# A nanobody against a Paenibacillus thioredoxin domain

The target, from a Paenibacillus thioredoxin domain-containing protein: MREVSEQEVLSLIEQIELGKPFGVLMYTPLCGTCKAAMRMLHVVEAMLPEAELLQLNMNFSPRMVARYQVRSIPGLLLFYGNRRVEPLQVYEMRSVEHLFNIIKDVIR

The starting nanobody, numbered sequentially along its chain: QVQLQESGGGLVQPGGSLRLSCAASGTISNLYSMGWYRQAPGKERELVASIFIGGIADYAESVEGRFTISRDNVKNTLYLQMNSLKPEDTAMYYCRDFVTESWGQGTQVTVSS

This is the structural model for those sequences.
Amino acid sequence: MREVSEQEVLSLIEQIELGKPFGVLMYTPLCGTCKAAMRMLHVVEAMLPEAELLQLNMNFSPRMVARYQVRSIPGLLLFYGNRRVEPLQVYEMRSVEHLFNIIKDVIR
Amino acid sequence: QVQLQESGGGLVQPGGSLRLSCAASGTISNLYSMGWYRQAPGKERELVASIFIGGIADYAESVEGRFTISRDNVKNTLYLQMNSLKPEDTAMYYCRDFVTESWGQGTQVTVSS
């Protein structure tokens, strides 16, 4: 997954011209469950190459945390590509299959 | 800008304990996420513990179970409680505020038998 800055993510959210769904994994570097989530999403990324999946270090992301009320780590935010639709927030990283199905439903 | 000053370092025998403090001063809004780094001679500075807003803490595997990061938001002070110290914990310890990317000047911890 591509590492992004908070500024880059906020810019993507504000732009309608792409119109494409994308996902952002909110993580911290020392978080063990975040590493497990990244391994699962790496597999999902290979299975769904049309899905754009990004990662954002929460230590540097006060505006994103406040804007979406991110309450735990890891947190996956799935944006439908429409600014008027709130992103889906996924905090339970059950399995590759579980994440695949959620992400596939968002990007279709 | 935030100014950070570490204290509490020193010489300790293996198995001993130290408590590091990091006082934040200057113009600050709200400290959001902070961490402790260490740098041994000839090595790169490494993150050993971080604390996120809301009190969620994470640790490097090498210190998990021995070190505890905490924060007193009233005093604007970050702490690192270091127990069961080992010679490999010998390093200069730095606190960091992630958002402002500010560093302290460091406090030396030396664990020697």
């Amino acid at each position: 997954m591509r590492e992004v800055s908070e500024q880059e993510v906020l810019s993507l959210i504000e732009q309608i011209e792409l119109g494409k769904p994308f996902g952002v994994l909110m993580y911290t570097p020392l978080c063990g469950t975040c590493k497990a989530a990244m391994r699962m999403l790496h597999v999902v990324e290979a299975m769904l190459p049309e899905a754009e999946l990004l990662q954002l270090n929460m230590n540097f992301s006060p505006r994103m945390v406040a804007r979406y009320q991110v309450r735990s780590i890891p947190g996956l935010l799935l944006f439908y590509g429409n600014r008027r639709v709130e992103p889906l927030q996924v905090y339970e990283m059950r399995s590759v299959e579980h994440l695949f199905n959620i992400i596939k439903d968002v990007i279709r | 800008q935030v100014q950070l000053q570490e204290s509490g370092g020193g010489l300790v025998q293996p198995g001993g304990s130290l408590r590091l403090s990091c006082a934040a001063s200057g113009t600050i809004s709200n400290l959001y996420s902070m961490g402790w780094y260490r740098q041994a001679p000839g090595k790169e500075r490494e993150l050993v513990a971080s604390i996120f807003i809301g009190g969620i803490a994470d640790y490097a595997e090498s210190v998990e179970g021995r070190f505890t990061i905490s924060r007193d938001n009233v005093k604007n002070t970050l702490y690192l409680q270091m127990n069961s110290l080992k010679p490999e914990d010998t390093a200069m310890y730095y606190c960091r505020d992630f958002v402002t990317e500010s560093w302290g000047q460091g406090t030396q911890v030396t664990v020697s038998s």

The target site combined loop residues T28 to C31, M58 to S61, V70, R71 and I73 with helical G32, P62 and V65. The binder met it with all three CDRs and framework residue L47. Every structure and binding outcome here was predicted by computation, not measured.

## The CDR1 and CDR2 contacts

For Y32->H + S33->L, the model expected binding to fall sharply from the starting design, which remained the running best. Binder Y32 had hydrogen-bonded to the backbone of target M58 and lain against M58, N59, S61, P62 and V65, while binder S33 hydrogen-bonded to target N59. The variant had no reliable placement. Histidine has less reach than tyrosine and leucine has no hydroxyl, so either could have contributed.

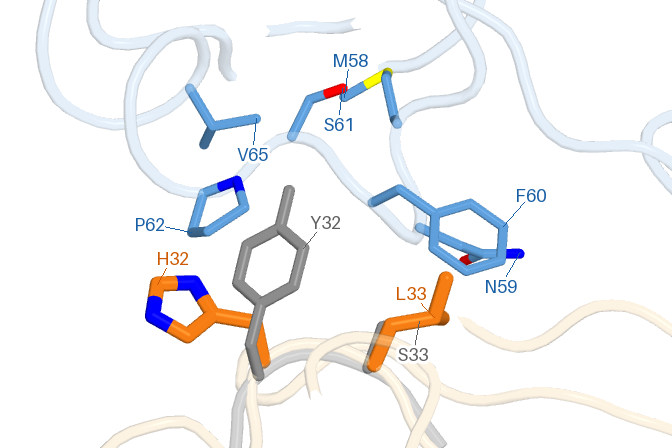
Y32->H + S33->L overlaid on the earlier pose near target M58, N59 and P62, with old side chains gray, new ones orange and target residues blue. Here and below, any dashes link polar atoms that lie close in one sampled model; the discussion ignores those that don't recur across predictions.

After D58->N, the modelled interface was much less stable. Binder D58 had hydrogen-bonded to target T28 and rested against L30 and C31, but the variant could not be placed with confidence. Asparagine is nearly the same size, which suggests that the carboxylate itself mattered.

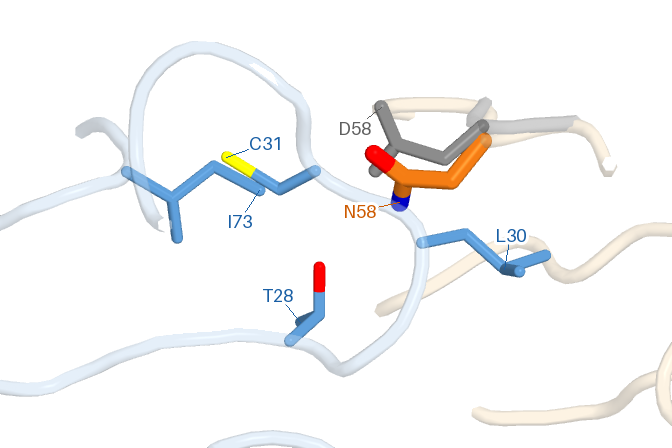
D58->N overlaid on the earlier pose beside target T28, L30 and C31.

According to the prediction, F52->T + E101->F made the binder far worse at holding the target. Binder F52 had covered target M58 and V65, whereas E101 had no persistent contact. No dependable pose emerged. Removing a ring from that hydrophobic patch was a likely cause, though the substitutions were not separated.

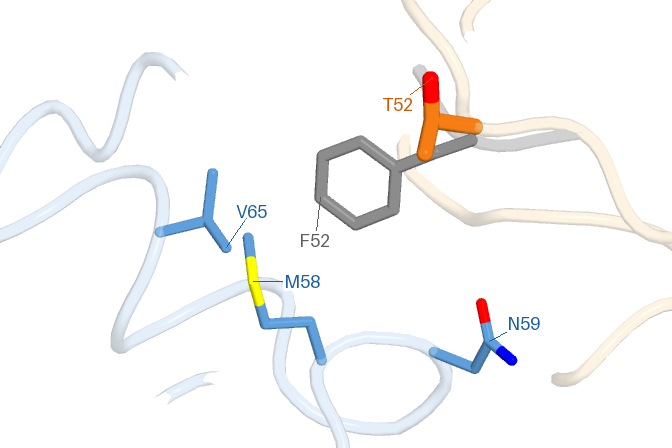
F52->T overlaid on the earlier pose near target M58 and V65.

## Binder positions 32 and 59 and the surrounding loops

As far as predicted binding went, Y32->T + Y59->F was beneficial, and this variant became the running best. The contacts did not explain why. Binder T32 kept none of the tyrosine's steady contacts, F59 only grazed target L30 as Y59 had, and binder D58 lost its hydrogen bond to target T28. That bond was apparently dispensable.

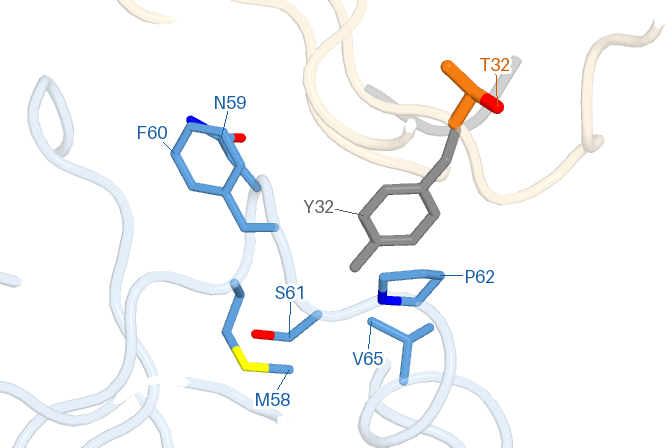
Y32->T beside target M58, N59, S61, P62 and V65.

For F52->R + D58->S, the model expected binding to fall. Binder F52 had been lying against target T28, M58, V65 and I73, and D58 against L30 and C31. The variant docked differently, with R52 brushing target L12 and Q15 and S58 resting on L18. A charged side chain probably suited the original, largely nonpolar pocket poorly, but the missing aspartate could also have caused the move.

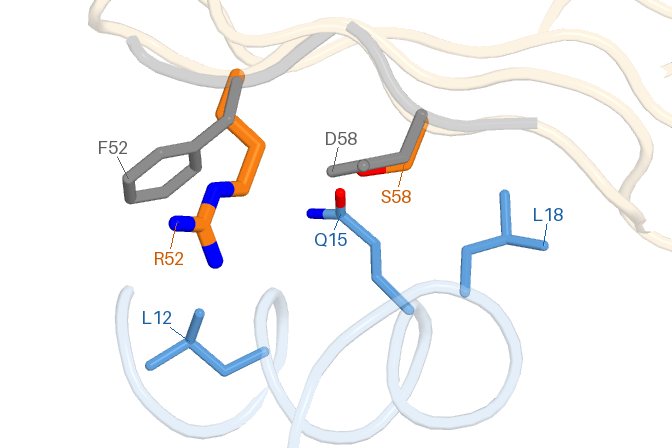
F52->R + D58->S near target L12, Q15 and L18, with the earlier binder laid onto the variant's pose.

The interface after F59->Y was predicted to be far less stable. This reversion left Y32->T as the only change from the start, and the pose became uncertain. Phenylalanine therefore mattered alongside binder T32, although its glancing contact with target L30 did not reveal why one hydroxyl made such a difference.

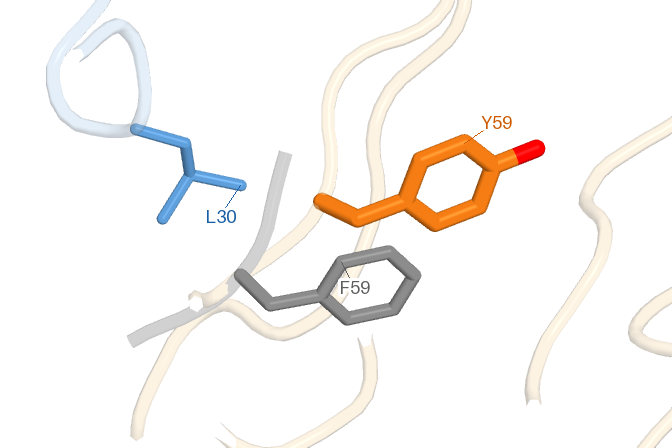
F59->Y beside target L30.

According to the prediction, R96->K left the binder much less able to hold the target. Binder R96 had lain against target F60, and the lysine variant found no convincing pose. Both residues are positive, so the flat guanidinium group, which can stack on an aromatic ring, may have been the useful feature.

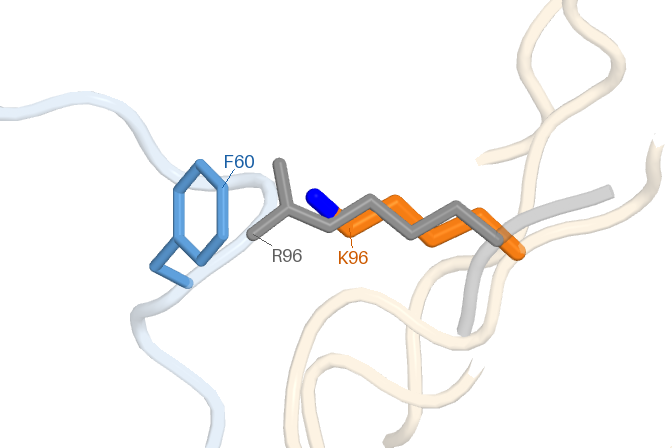
R96->K beside target F60.

## Around target N59 and the hydrophobic patch

For computed binding, S50->D was beneficial, and it joined T32 and F59 in the running best. Binder S50 had only skimmed target L30 and N59, whereas D50 hydrogen-bonded to N59. Aspartate reaches farther than serine and readily accepts a hydrogen bond from an asparagine amide, a likely explanation for the gain.

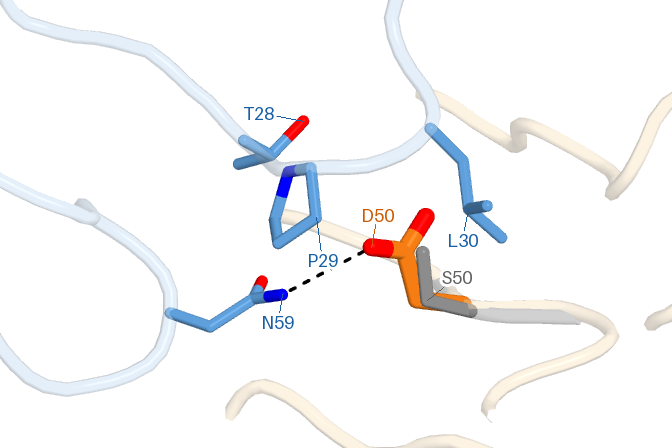
S50->D near target L30 and N59.

For S33->D + I56->F, the model expected a steep drop in binding. Binder S33 had sat against target N59, and I56 had lightly touched target R71 and S72. The variant lacked a trustworthy pose. A second carboxylate near binder D50 might have been repelled, or the new ring might not have fitted.

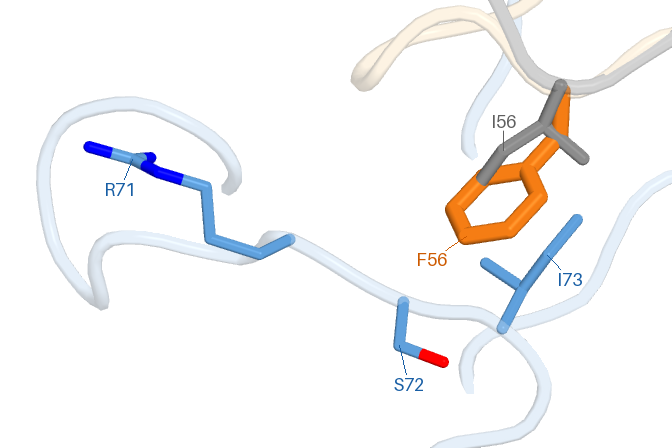
I56->F overlaid on the earlier pose near target R71, S72 and I73.

After S33->D + R96->Y, the predicted interface was much less stable. The binder's S33 and R96 had met target N59 and F60 respectively, and no clear pose survived their replacement. Aspartate at 33 had now appeared in two weakened variants, but never alone, and losing the arginine could have been enough here.

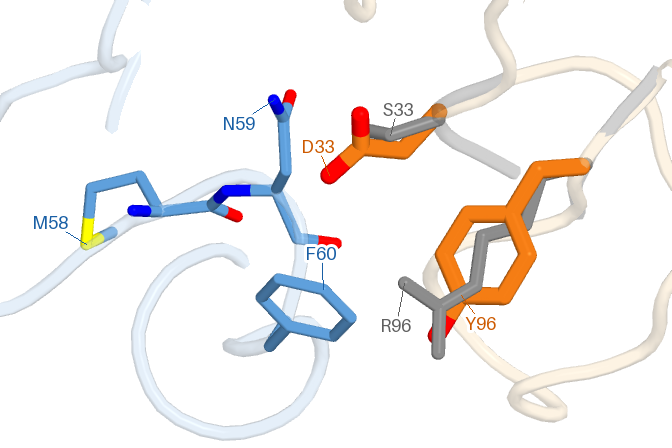
S33->D + R96->Y overlaid on the earlier pose near target N59 and F60.

According to the prediction, F52->W + I53->T made the binder considerably worse at holding the target. Binder W52 kept phenylalanine's contacts with target T28, V65 and I73 and added V70, R71 and S72, but lost M58. At binder position 53, light contact with target V65 and V70 shifted to V65 and R71. The larger ring may have sat poorly, or threonine may have been too polar beside the valines. Touching more of the target was no guarantee of improvement.

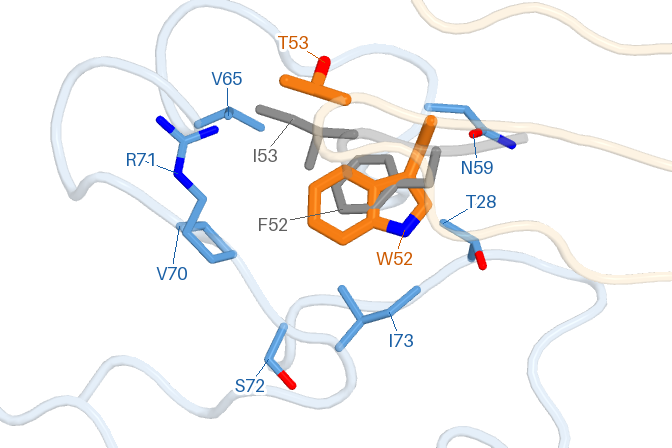
F52->W + I53->T among target T28, V65, V70, R71 and I73.

In terms of predicted binding, F52->G + F98->I was strongly detrimental. The substitutions removed the binder ring covering target T28, M58, V65 and I73 together with the one against target N59 and F60, and the model could not settle on a pose. Either loss of aromatic surface could have been responsible.

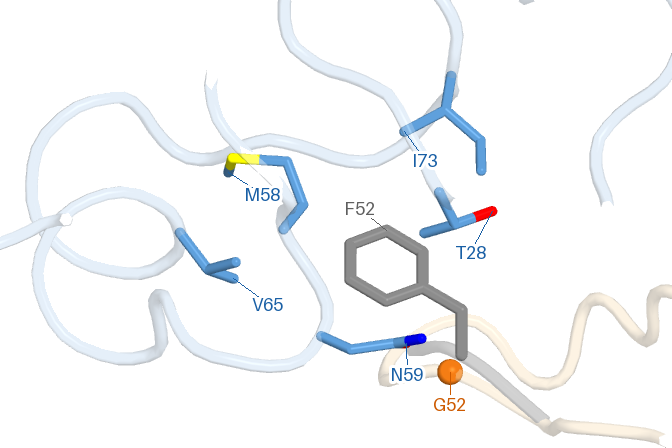
F52->G overlaid on the earlier pose near target T28, M58, V65 and I73.

For S33->L alone, the model expected binding to fall sharply. Binder S33 had fitted against target N59, while the leucine variant had no reliable placement. This substitution could thus do the damage by itself, probably because there was little room for a bulky nonpolar group beside that amide.

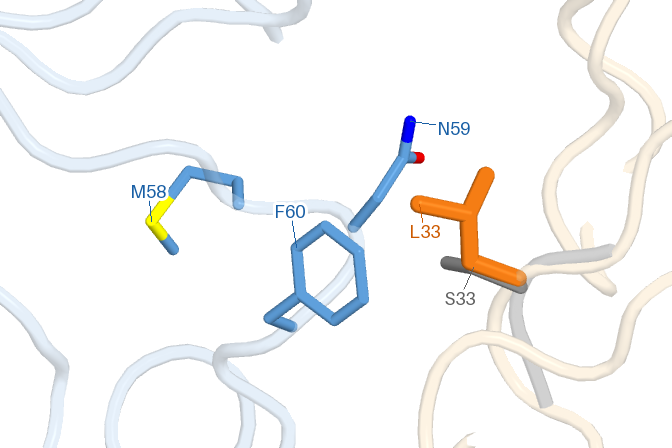
S33->L overlaid on the earlier pose near target M58, N59 and F60.

## The target's M58 to V65 segment and its flanks

The modelled interface after T32->Y + F59->R was more stable, and the variant became the running best, with D50 retained. Where binder T32 had made no steady contact, Y32 regained the hydrogen bond to the target M58 backbone and covered M58, N59, S61, P62 and V65. Binder R59 merely grazed target L30, like F59 before it, and binder E101 lost contact with target F60. The restored ring offered the more visible explanation, but its share could not be separated from the arginine's.

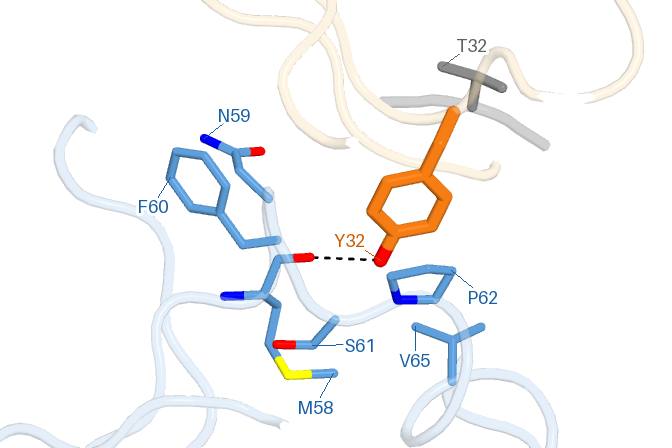
T32->Y beside target M58, N59, S61, P62 and V65.

According to the prediction, D50->S + D58->V greatly weakened the binder's hold. Binder D50 had hydrogen-bonded to target N59, D58 had rested on target L30 and C31, and without them the pose was unresolved. The result agreed with the earlier preference for aspartate at each position, without showing which mattered more.

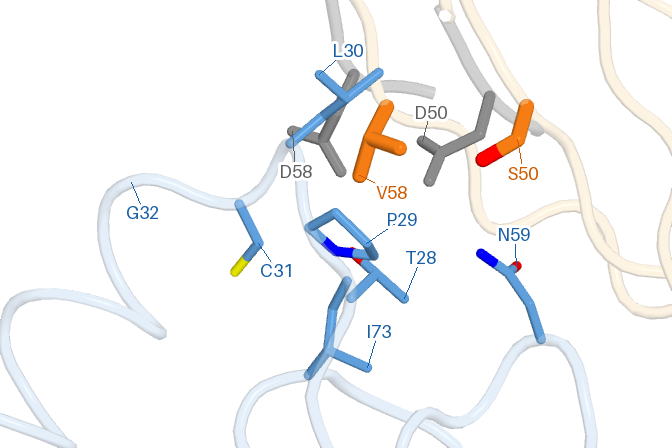
D50->S + D58->V overlaid on the earlier pose near target L30, C31 and N59.

As far as computed binding went, F98->W was highly detrimental. Binder W98 met target N59 and F60 just as phenylalanine had, and binder D50 even gained contact with target L30. These contacts did not account for the decline, though the larger ring may have strained the fit.

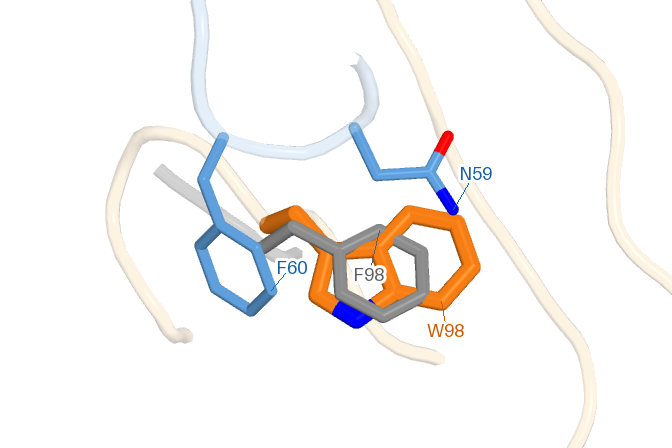
F98->W beside target N59 and F60.

For F52->E, the model expected a large fall in binding. The binder's ring had covered target T28, M58, V65 and I73, and with glutamate no credible pose remained. This isolated substitution suggested that the patch needed a nonpolar partner and tolerated a buried charge poorly.

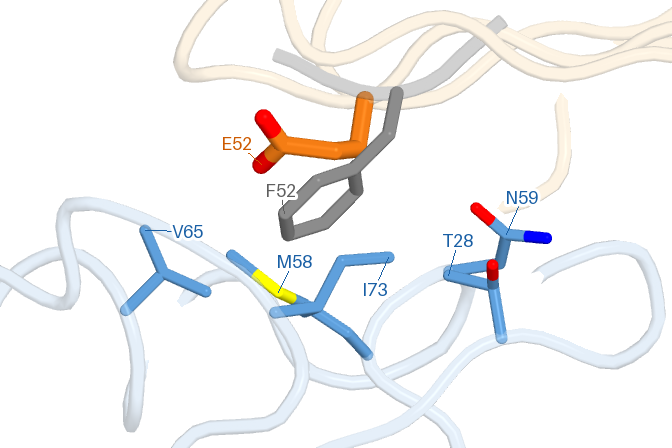
F52->E overlaid on the earlier pose near target T28, M58, V65 and I73.

After S33->L + I56->A, the interface was predicted to be far less stable. Binder S33 had touched target N59 and I56 had leaned on target I73, but the variant's placement was uncertain. Leucine at 33 had already been damaging alone, so little could be learned about the alanine.

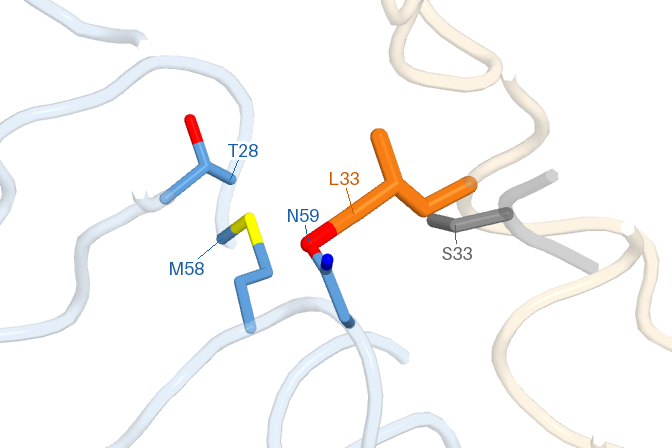
S33->L near target T28, M58 and N59.

## What the target wants from a binder

The best design overall differed from the start only by S50->D + Y59->R. It had a confidently modelled interface and was predicted to bind far better than the starting nanobody.

Its sequence was: QVQLQESGGGLVQPGGSLRLSCAASGTISNLYSMGWYRQAPGKERELVADIFIGGIADRAESVEGRFTISRDNVKNTLYLQMNSLKPEDTAMYYCRDFVTESWGQGTQVTVSS

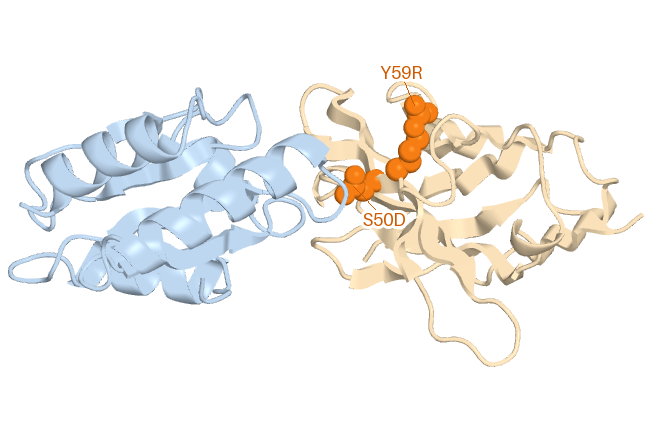
The final complex, with the target pale blue, the binder pale orange and the side chains that differ from the start as orange spheres.

The predictions favored a polar center surrounded by aromatic side chains. At target N59, they favored a hydrogen-bonding aspartate at binder position 50 and a small serine at 33. Around these, binder F52 covered the patch formed by target T28, M58, V65 and I73, while binder F98 and R96 met target F60. Binder Y32 spanned the target's M58 to V65 segment, although threonine had been tolerated there when paired with F59.

On the flank, the predictions favored aspartate at binder position 58, against target L30 and C31. Binder L47, I53, I56 and V99 supplied further nonpolar contacts, but their individual worth was not established. Binder position 59 could matter despite minimal contact, and its arginine was never tested alone.

The clearest things to avoid, each predicted to be costly as a single substitution, were leucine at binder position 33, glutamate at 52, asparagine at 58, lysine at 96 and tryptophan at 98. Several of these were conservative exchanges, which suggested that this site was selective about exact shape as well as general chemistry.